Editing a minibinder against a PadR transcription regulator

The target is the transcription regulator PadR N-terminal domain-containing protein from Bacillota.

Target sequence: MTDKDTPLTEAVYYILLALRKPNHGYGIIQEVERLTGGRVMLGAGTLYGAIQTLEKKMWIEIYSVDTASRKKKEYVITDRGRAAFEAERARLKELLRNAELMEELE

Starting binder sequence: SKEEIRQRKLKKFFYEQKKEDVEPMIKELKSKIGKVTKEEVEEYEDFMNFYAGFLDAIIKNTKDEDVRKQAKELKKEMEDLVKEMKEEVKNQ

A model of the two together, with the target as the first chain:
Amino acid sequence: MTDKDTPLTEAVYYILLALRKPNHGYGIIQEVERLTGGRVMLGAGTLYGAIQTLEKKMWIEIYSVDTASRKKKEYVITDRGRAAFEAERARLKELLRNAELMEELE
Amino acid sequence: SKEEIRQRKLKKFFYEQKKEDVEPMIKELKSKIGKVTKEEVEEYEDFMNFYAGFLDAIIKNTKDEDVRKQAKELKKEMEDLVKEMKEEVKNQ
């Protein structure tokens, strides 16, 4: 585990979650909005930058490209990306658990 | 109604993306005409194709004809600029 990979930003966390199945740019924004009940509405430019970064880290990869149009790429999370996501999930669980334990002692 | 709320959100999303992303991108594309590299053009085309998916979704789903017209015009403007850049670097 690399210390530089945690904590994840909220945007990265939800993008990785949305890419557990292959998805394209607009679909990712819709899925994140759905998952968060409308609270997180990613901008297209923000998403594009995040995708470039995640691809460079090999946390996501191109799943398909429409060769007829060359316009629509789908991405999917890799095993490396899943490991980063699960490390952050574990960190968040620890934070929540410790807060709950403190309330129980009070 | 649910449909009115959905259309209001879509219209808001379009104008936010136009202001935050599309207009700045078009301005950058215009400023680079005559001085782009092949690598830069490939990056601009990749971004343009990525963003065209959003504009296409807006065009398909909006009931606001002004929004639809503007989305189509912005998409075409970006496509035309990238096409011009591709021609520019063709001999590099």

Every structure and effect described here is a computed prediction, with nothing measured in the lab.

Mutant 1. Ala57Phe, in the binder's second helix, is predicted to strengthen binding greatly. Alanine reaches only target Tyr26, whereas the phenyl ring lies against Tyr26, Ile29, Gln30 and Glu33, and covering more of this target helix probably explains the gain. The binder also shifts, so that its Arg6 forms a salt bridge with target Glu33 and its Leu10 meets target Met41. This mutant becomes the template, the best design so far, on which further edits are made.

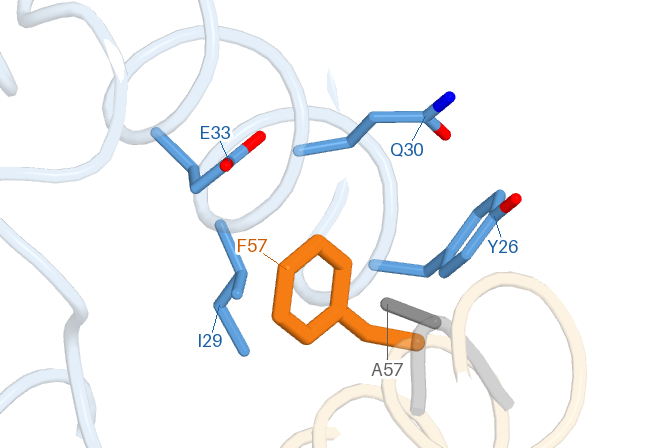
Ala57Phe with target Tyr26, Ile29, Gln30 and Glu33 in blue, the old side chain in gray and the new one in orange, with the old binder laid onto the new pose. Throughout, dashed lines are the polar contacts of just the one model drawn; the text goes by what most predictions agree on, which may be fewer bonds.

Mutant 2. With Phe57Trp at the same position, predicted binding is much weaker. Tryptophan keeps only target Tyr26, the binder moves, and its Arg6 and Leu10 lose their partners. The larger indole ring apparently cannot settle where the phenyl ring does, and the template keeps Phe57.

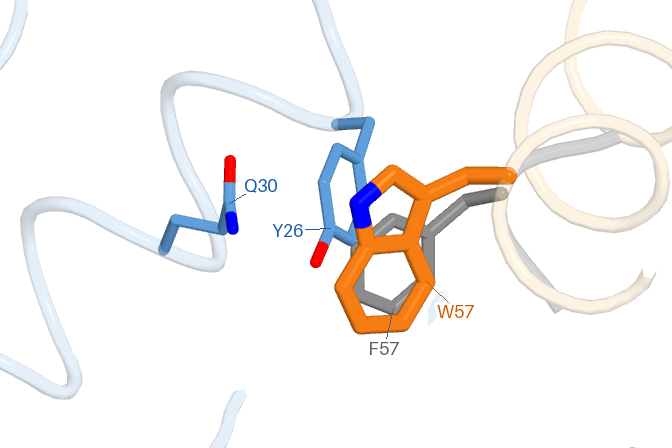
Phe57Trp beside target Tyr26 and Gln30, with the old binder overlaid on the new pose.

Mutant 3. Arg6Glu and Gln17Lys in the first helix come with Phe47Leu in the second, and predicted affinity decreases sharply. Binder position 6, now acidic, loses its salt bridge to target Glu33. Lys17 trades packing on target Gly43 for a hydrogen bond to the backbone of Leu42, while the binder's Leu47 still meets target Tyr48 in a shifted pose. The charge reversal is a plausible cause, but its effect is not isolated. None of the edits is kept.

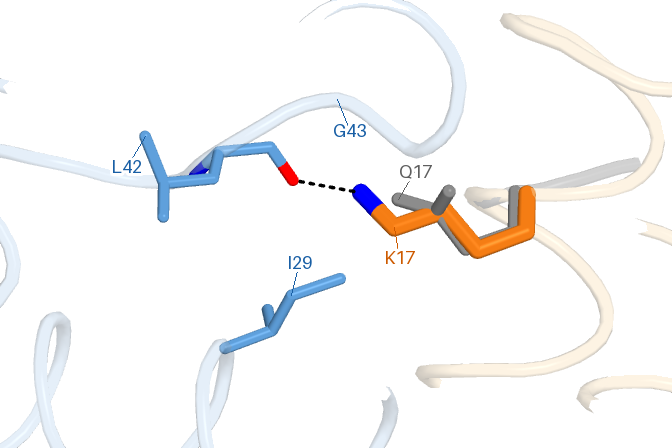
Gln17Lys near target Ile29, Leu42 and Gly43, with the old binder overlaid on the new pose.

Mutant 4. Leu10Ala, in the first helix, is predicted to be strongly deleterious. Leucine makes a hydrophobic contact with target Met41, but alanine finds no lasting partner. The binder repositions, and its Phe13 leaves the target loop at Leu42 and Gly43 for Tyr26 and Ile29. The longer side chain may help hold the first helix against that loop, and Leu10 stays.

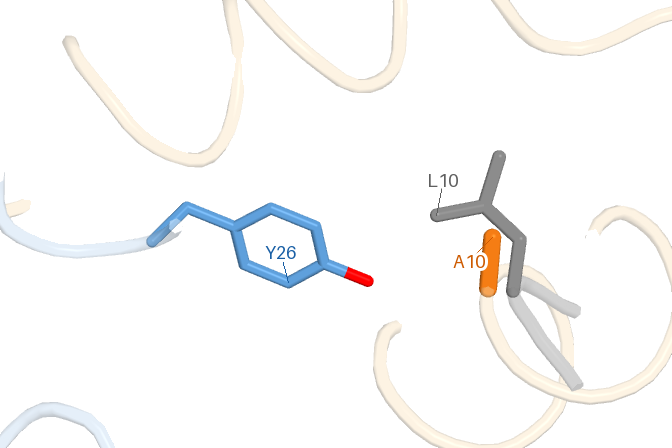
Leu10Ala with target Tyr26, with the old binder overlaid on the new pose.

Mutant 5. Arg6Lys is predicted to weaken binding greatly. Although lysine keeps the positive charge, it makes no stable contact with the target. The pose changes, binder Lys9 takes over the salt bridge to target Glu33, and binder Leu10 and Phe13 leave target Met41. Charge alone seems insufficient: arginine's longer reach and broad guanidinium group may both matter. The template retains Arg6.

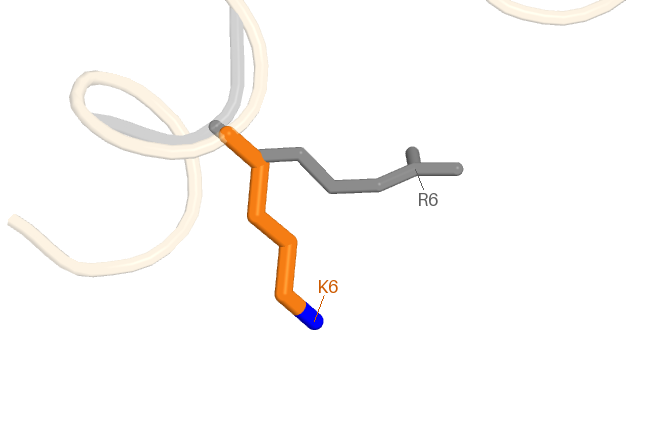
Arg6Lys, with the old binder overlaid on the new pose and no target residue near enough to draw.

Mutant 6. Predicted affinity increases with Phe47Arg in the second helix. Both side chains rest against target Tyr48, though arginine is better suited to water and could add a cation–π attraction to the ring. Nearby, binder Met48 now packs against target Arg70 and binder Asn49 hydrogen-bonds to it. These additions may outweigh losses such as the contact between binder Leu10 and target Met41. Arg47 joins the template.

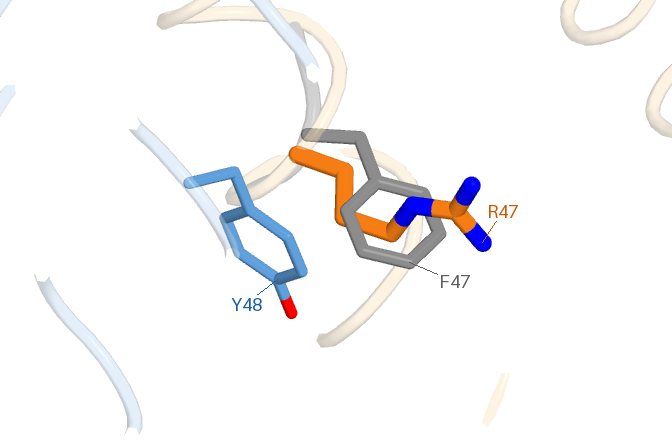
Phe47Arg next to target Tyr48.

Mutant 7. Arg6Glu and Lys9Val in the first helix, together with Glu43Asp in the second, make predicted binding much weaker. The salt bridge to target Glu33 disappears, binder Val9 only grazes the target Met41 that lysine lay against, and the pose shifts. Binder position 43 has little contact with target Tyr48 before or after. The result fits a need for Arg6, though the other edits may contribute, and all are dropped.

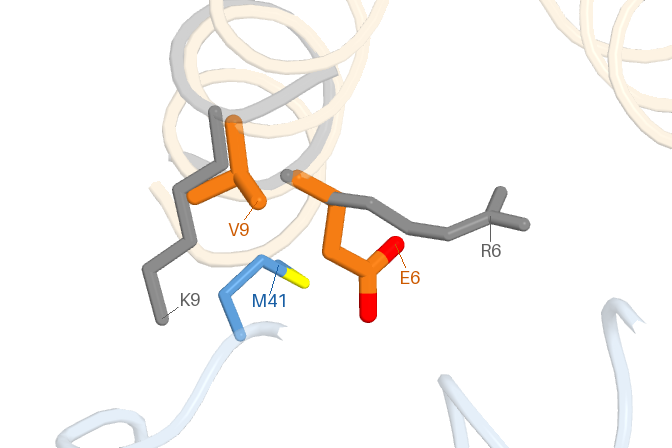
Lys9Val and Arg6Glu with target Met41, with the old binder overlaid on the new pose.

Mutant 8. Phe54Tyr, in the second helix, is predicted to be strongly deleterious. Either ring sits against target Ala44, so the local contacts do not explain the drop. Farther away, binder Met48 and Asn49 each lose a contact with target Arg70, and binder Asp56 leaves target Tyr26. The template is unchanged.

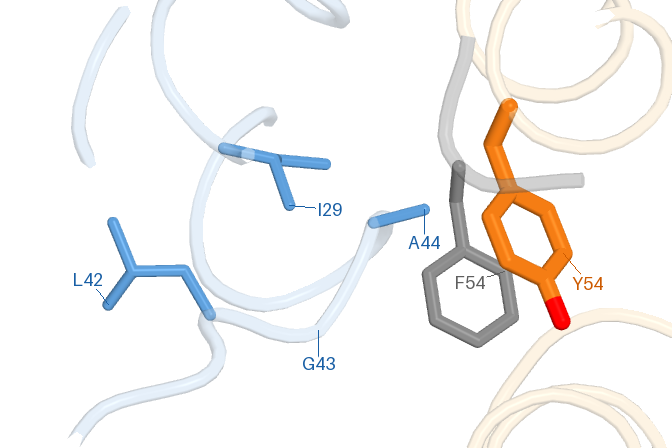
Phe54Tyr among target Ile29, Leu42, Gly43 and Ala44.

Mutant 9. Asn49Leu, also in the second helix, is predicted to be neutral. Asparagine hydrogen-bonds to the backbone and side chain of target Arg70. Leucine cannot do so, and instead leans on target Lys71 and Lys73, while binder Met48 and Glu79 also lose contacts with target Arg70. The new packing may roughly repay what is lost. Asn49 stays.

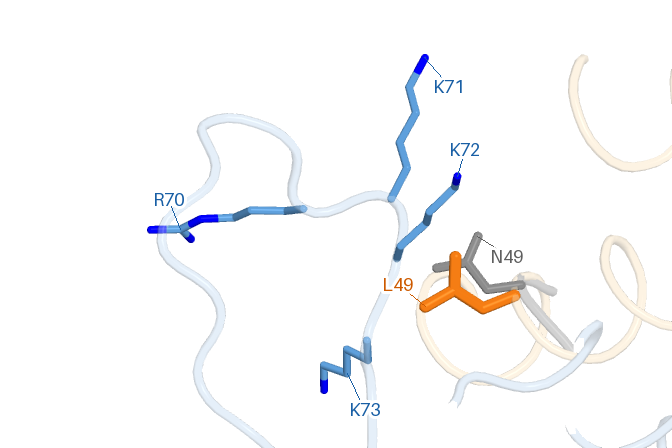
Asn49Leu alongside target Arg70, Lys71, Lys72 and Lys73.

Mutant 10. Gly53Ala and Phe54Tyr in the second helix, combined with Lys83Asp in the third, are predicted to strengthen binding. Where glycine hardly reached the target, alanine's methyl group fits against target Gly25 and Tyr26; alanine also generally favors a helix. Binder Tyr54 touches target Gly43 as well as Ala44, and binder Asp83 forms a salt bridge with target Arg70, where lysine had no steady partner. Since Phe54Tyr alone is unfavorable, one or both companions probably offset it or change how it fits. All three edits enter the template.

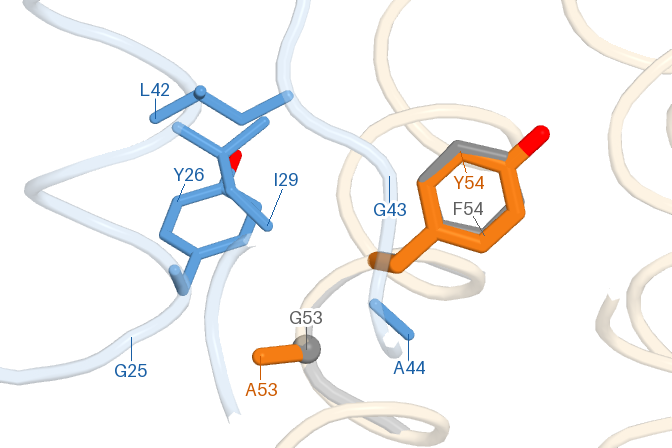
Phe54Tyr and Gly53Ala with target Gly25, Tyr26, Ile29, Leu42, Gly43 and Ala44.

Mutant 11. Asp56Glu, in the second helix, leaves predicted affinity about the same. Both acids lie against target Tyr26, and the extra methylene group finds no new partner. The template keeps Asp56.

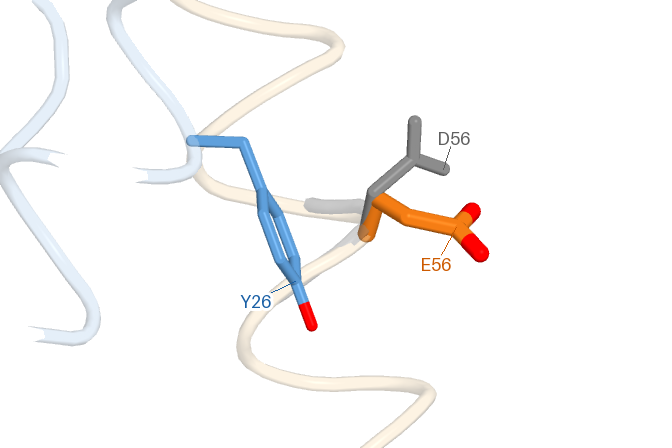
Asp56Glu beside target Tyr26.

Mutant 12. Lys60Phe, one helical turn farther along, is predicted to be neutral. Lysine only brushes target Tyr26 and Gln30, while phenylalanine packs against Tyr26. An added aromatic contact thus need not improve a design, perhaps because this tyrosine already has several binder neighbors. The edit is not carried forward.

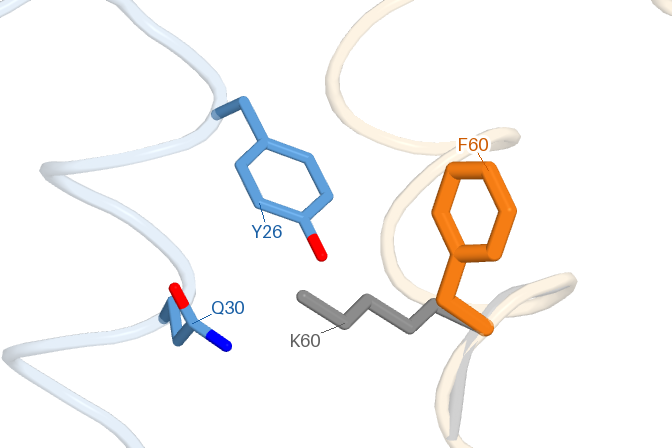
Lys60Phe near target Tyr26 and Gln30.

Mutant 13. Predicted binding is essentially unchanged by Asp56Asn. The amide rests on target Tyr26 just as the acid does. Taken with the glutamate result, this suggests that the contact depends on neither a negative charge nor an exact length. Asp56 remains.

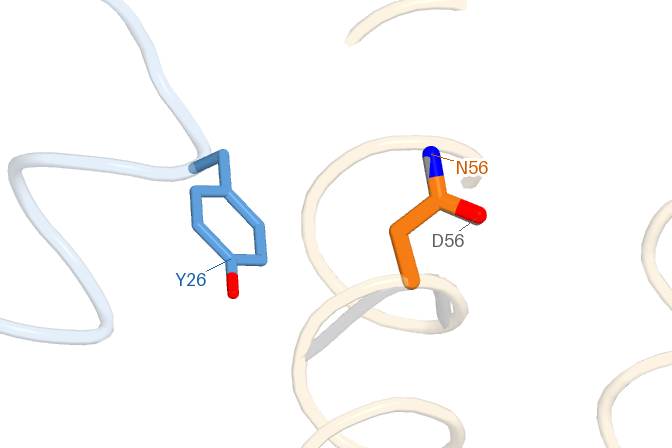
Asp56Asn beside target Tyr26.

Mutant 14. With Arg47Asn, Tyr54Trp and Phe57Met, all in the second helix, predicted affinity decreases. Binder Asn47 still meets target Tyr48, and binder Trp54 adds packing on target Ile29 and a hydrogen bond to the backbone of Leu42. Methionine, however, keeps only target Ile29 from the patch that phenylalanine covered, and the first helix loses contacts with target Glu33 and Met41. Those losses may outweigh the gains, although no single edit can be blamed. The set is discarded.

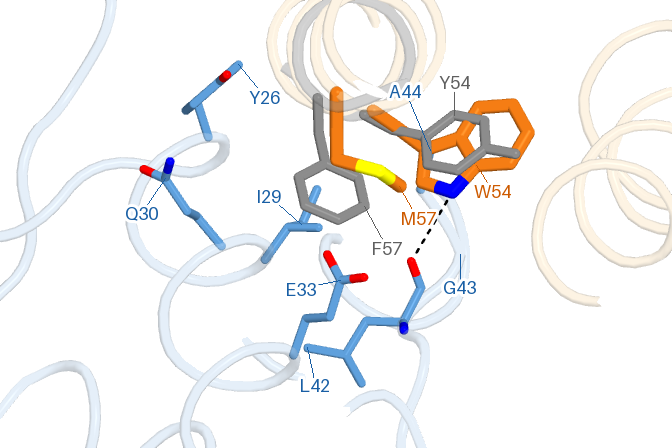
Tyr54Trp and Phe57Met with target Tyr26, Ile29, Gln30, Glu33, Leu42, Gly43 and Ala44.

Mutant 15. Gln17Met, Tyr54Phe and Lys86Glu, one in each helix, are together predicted to weaken binding greatly. Binder Met17 settles on target Ala44, binder Phe54 reaches target Gly25, Tyr26 and Ile29 as well as Ala44, and Lys86Glu removes a positive charge near target Arg70. Each looks reasonable locally, but the binder shifts, pulling its Arg6 off target Glu33 and its Lys9 and Leu10 off target Met41. That rearrangement may be the larger cost, and the template stands.

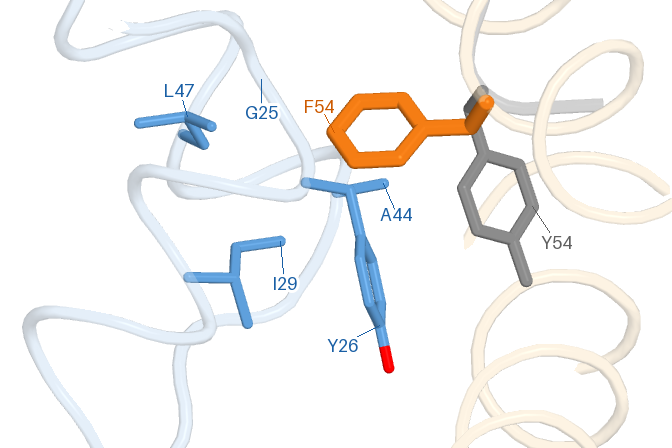
Tyr54Phe with target Gly25, Tyr26, Ile29, Ala44 and Leu47, with the old binder overlaid on the new pose.

Mutant 16. Phe57Ala restores the starting residue, and predicted binding is much weaker. Alanine holds target Tyr26 but gives up Ile29, Gln30 and Glu33. The pose moves, and the first helix again loses its links to target Glu33 and Met41. The edits adopted since the first mutant evidently do not replace the phenyl ring, which is retained.

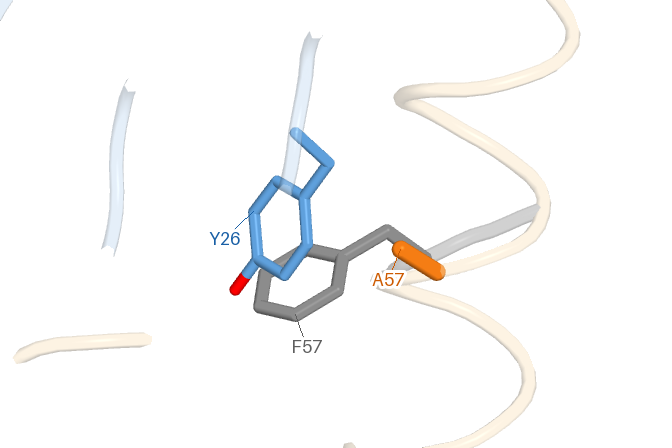
Phe57Ala beside target Tyr26, with the old binder overlaid on the new pose.

Mutant 17. Phe57Pro is predicted to be strongly deleterious. Proline also reaches only target Tyr26, and the same first-helix contacts vanish even though the overall pose holds. Proline can strain a helix because it lacks a backbone hydrogen-bond donor, but the alanine result suggests that losing the phenyl ring is reason enough. The template keeps Phe57.

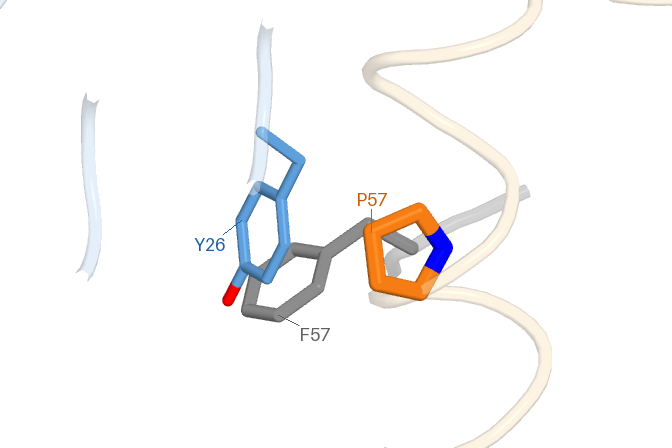
Phe57Pro beside target Tyr26.

Mutant 18. Asn61Lys, late in the second helix, has no appreciable effect on predicted affinity. Asparagine skims target Tyr26, and lysine skims target Glu33 without forming a salt bridge, so the position seems peripheral. Binder Arg6 gains a contact with target Gly37, while binder Lys9 and Leu10 lose target Met41, which suggests that the Met41 contacts are not always essential. The edit is not adopted.

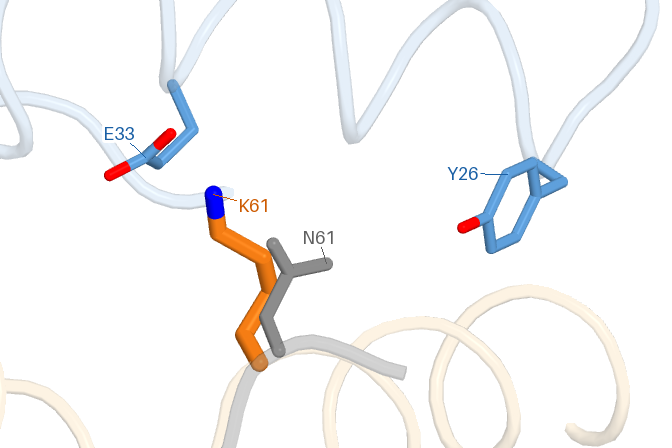
Asn61Lys near target Tyr26 and Glu33.

The best design overall is mutant 10, whose predicted binding is much stronger than that of the starting binder and whose interface is modelled with confidence. It carries Phe47Arg, Gly53Ala, Phe54Tyr, Ala57Phe and Lys83Asp.

Final binder sequence: SKEEIRQRKLKKFFYEQKKEDVEPMIKELKSKIGKVTKEEVEEYEDRMNFYAAYLDFIIKNTKDEDVRKQAKELKKEMEDLVDEMKEEVKNQ

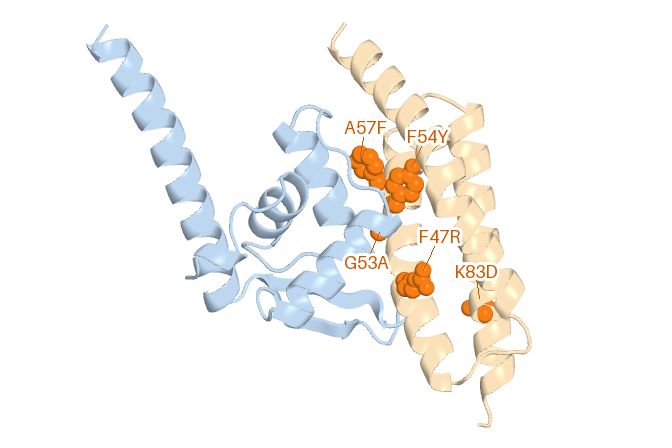
The whole final complex, with the target in pale blue, the binder in pale orange and the side chains that differ from the start as orange spheres.

Against this target, the predictions most clearly favor phenylalanine at binder position 57, spanning target Tyr26, Ile29, Gln30 and Glu33. They also favor arginine at binder position 6 to pair with target Glu33, and leucine over alanine at position 10. In the preferred pose, binder Lys9, Leu10 and Phe13 lie along the target loop from Met41 to Gly43. Binder Phe50 sits among target Leu47, Tyr48, Ile51 and Tyr75, though no edit tests it.

Elsewhere, the predictions prefer arginine to phenylalanine at binder position 47, against target Tyr48. A small alanine at binder position 53, tyrosine at 54 and aspartate at 83, the last facing target Arg70, are favored as a set. The binder's acidic Glu45 and Asp46 also complement the target's basic Arg70 and Lys73. Binder positions 49, 56, 60 and 61 tolerate the replacements tried without a predicted gain.

The edits to avoid, by these predictions, are alanine, proline or tryptophan at binder position 57, replacing Arg6 even with lysine, trimming Leu10 to alanine, and introducing Tyr54 on its own. Extra local contacts also seem a poor trade when they come with the loss of the salt bridge between binder Arg6 and target Glu33.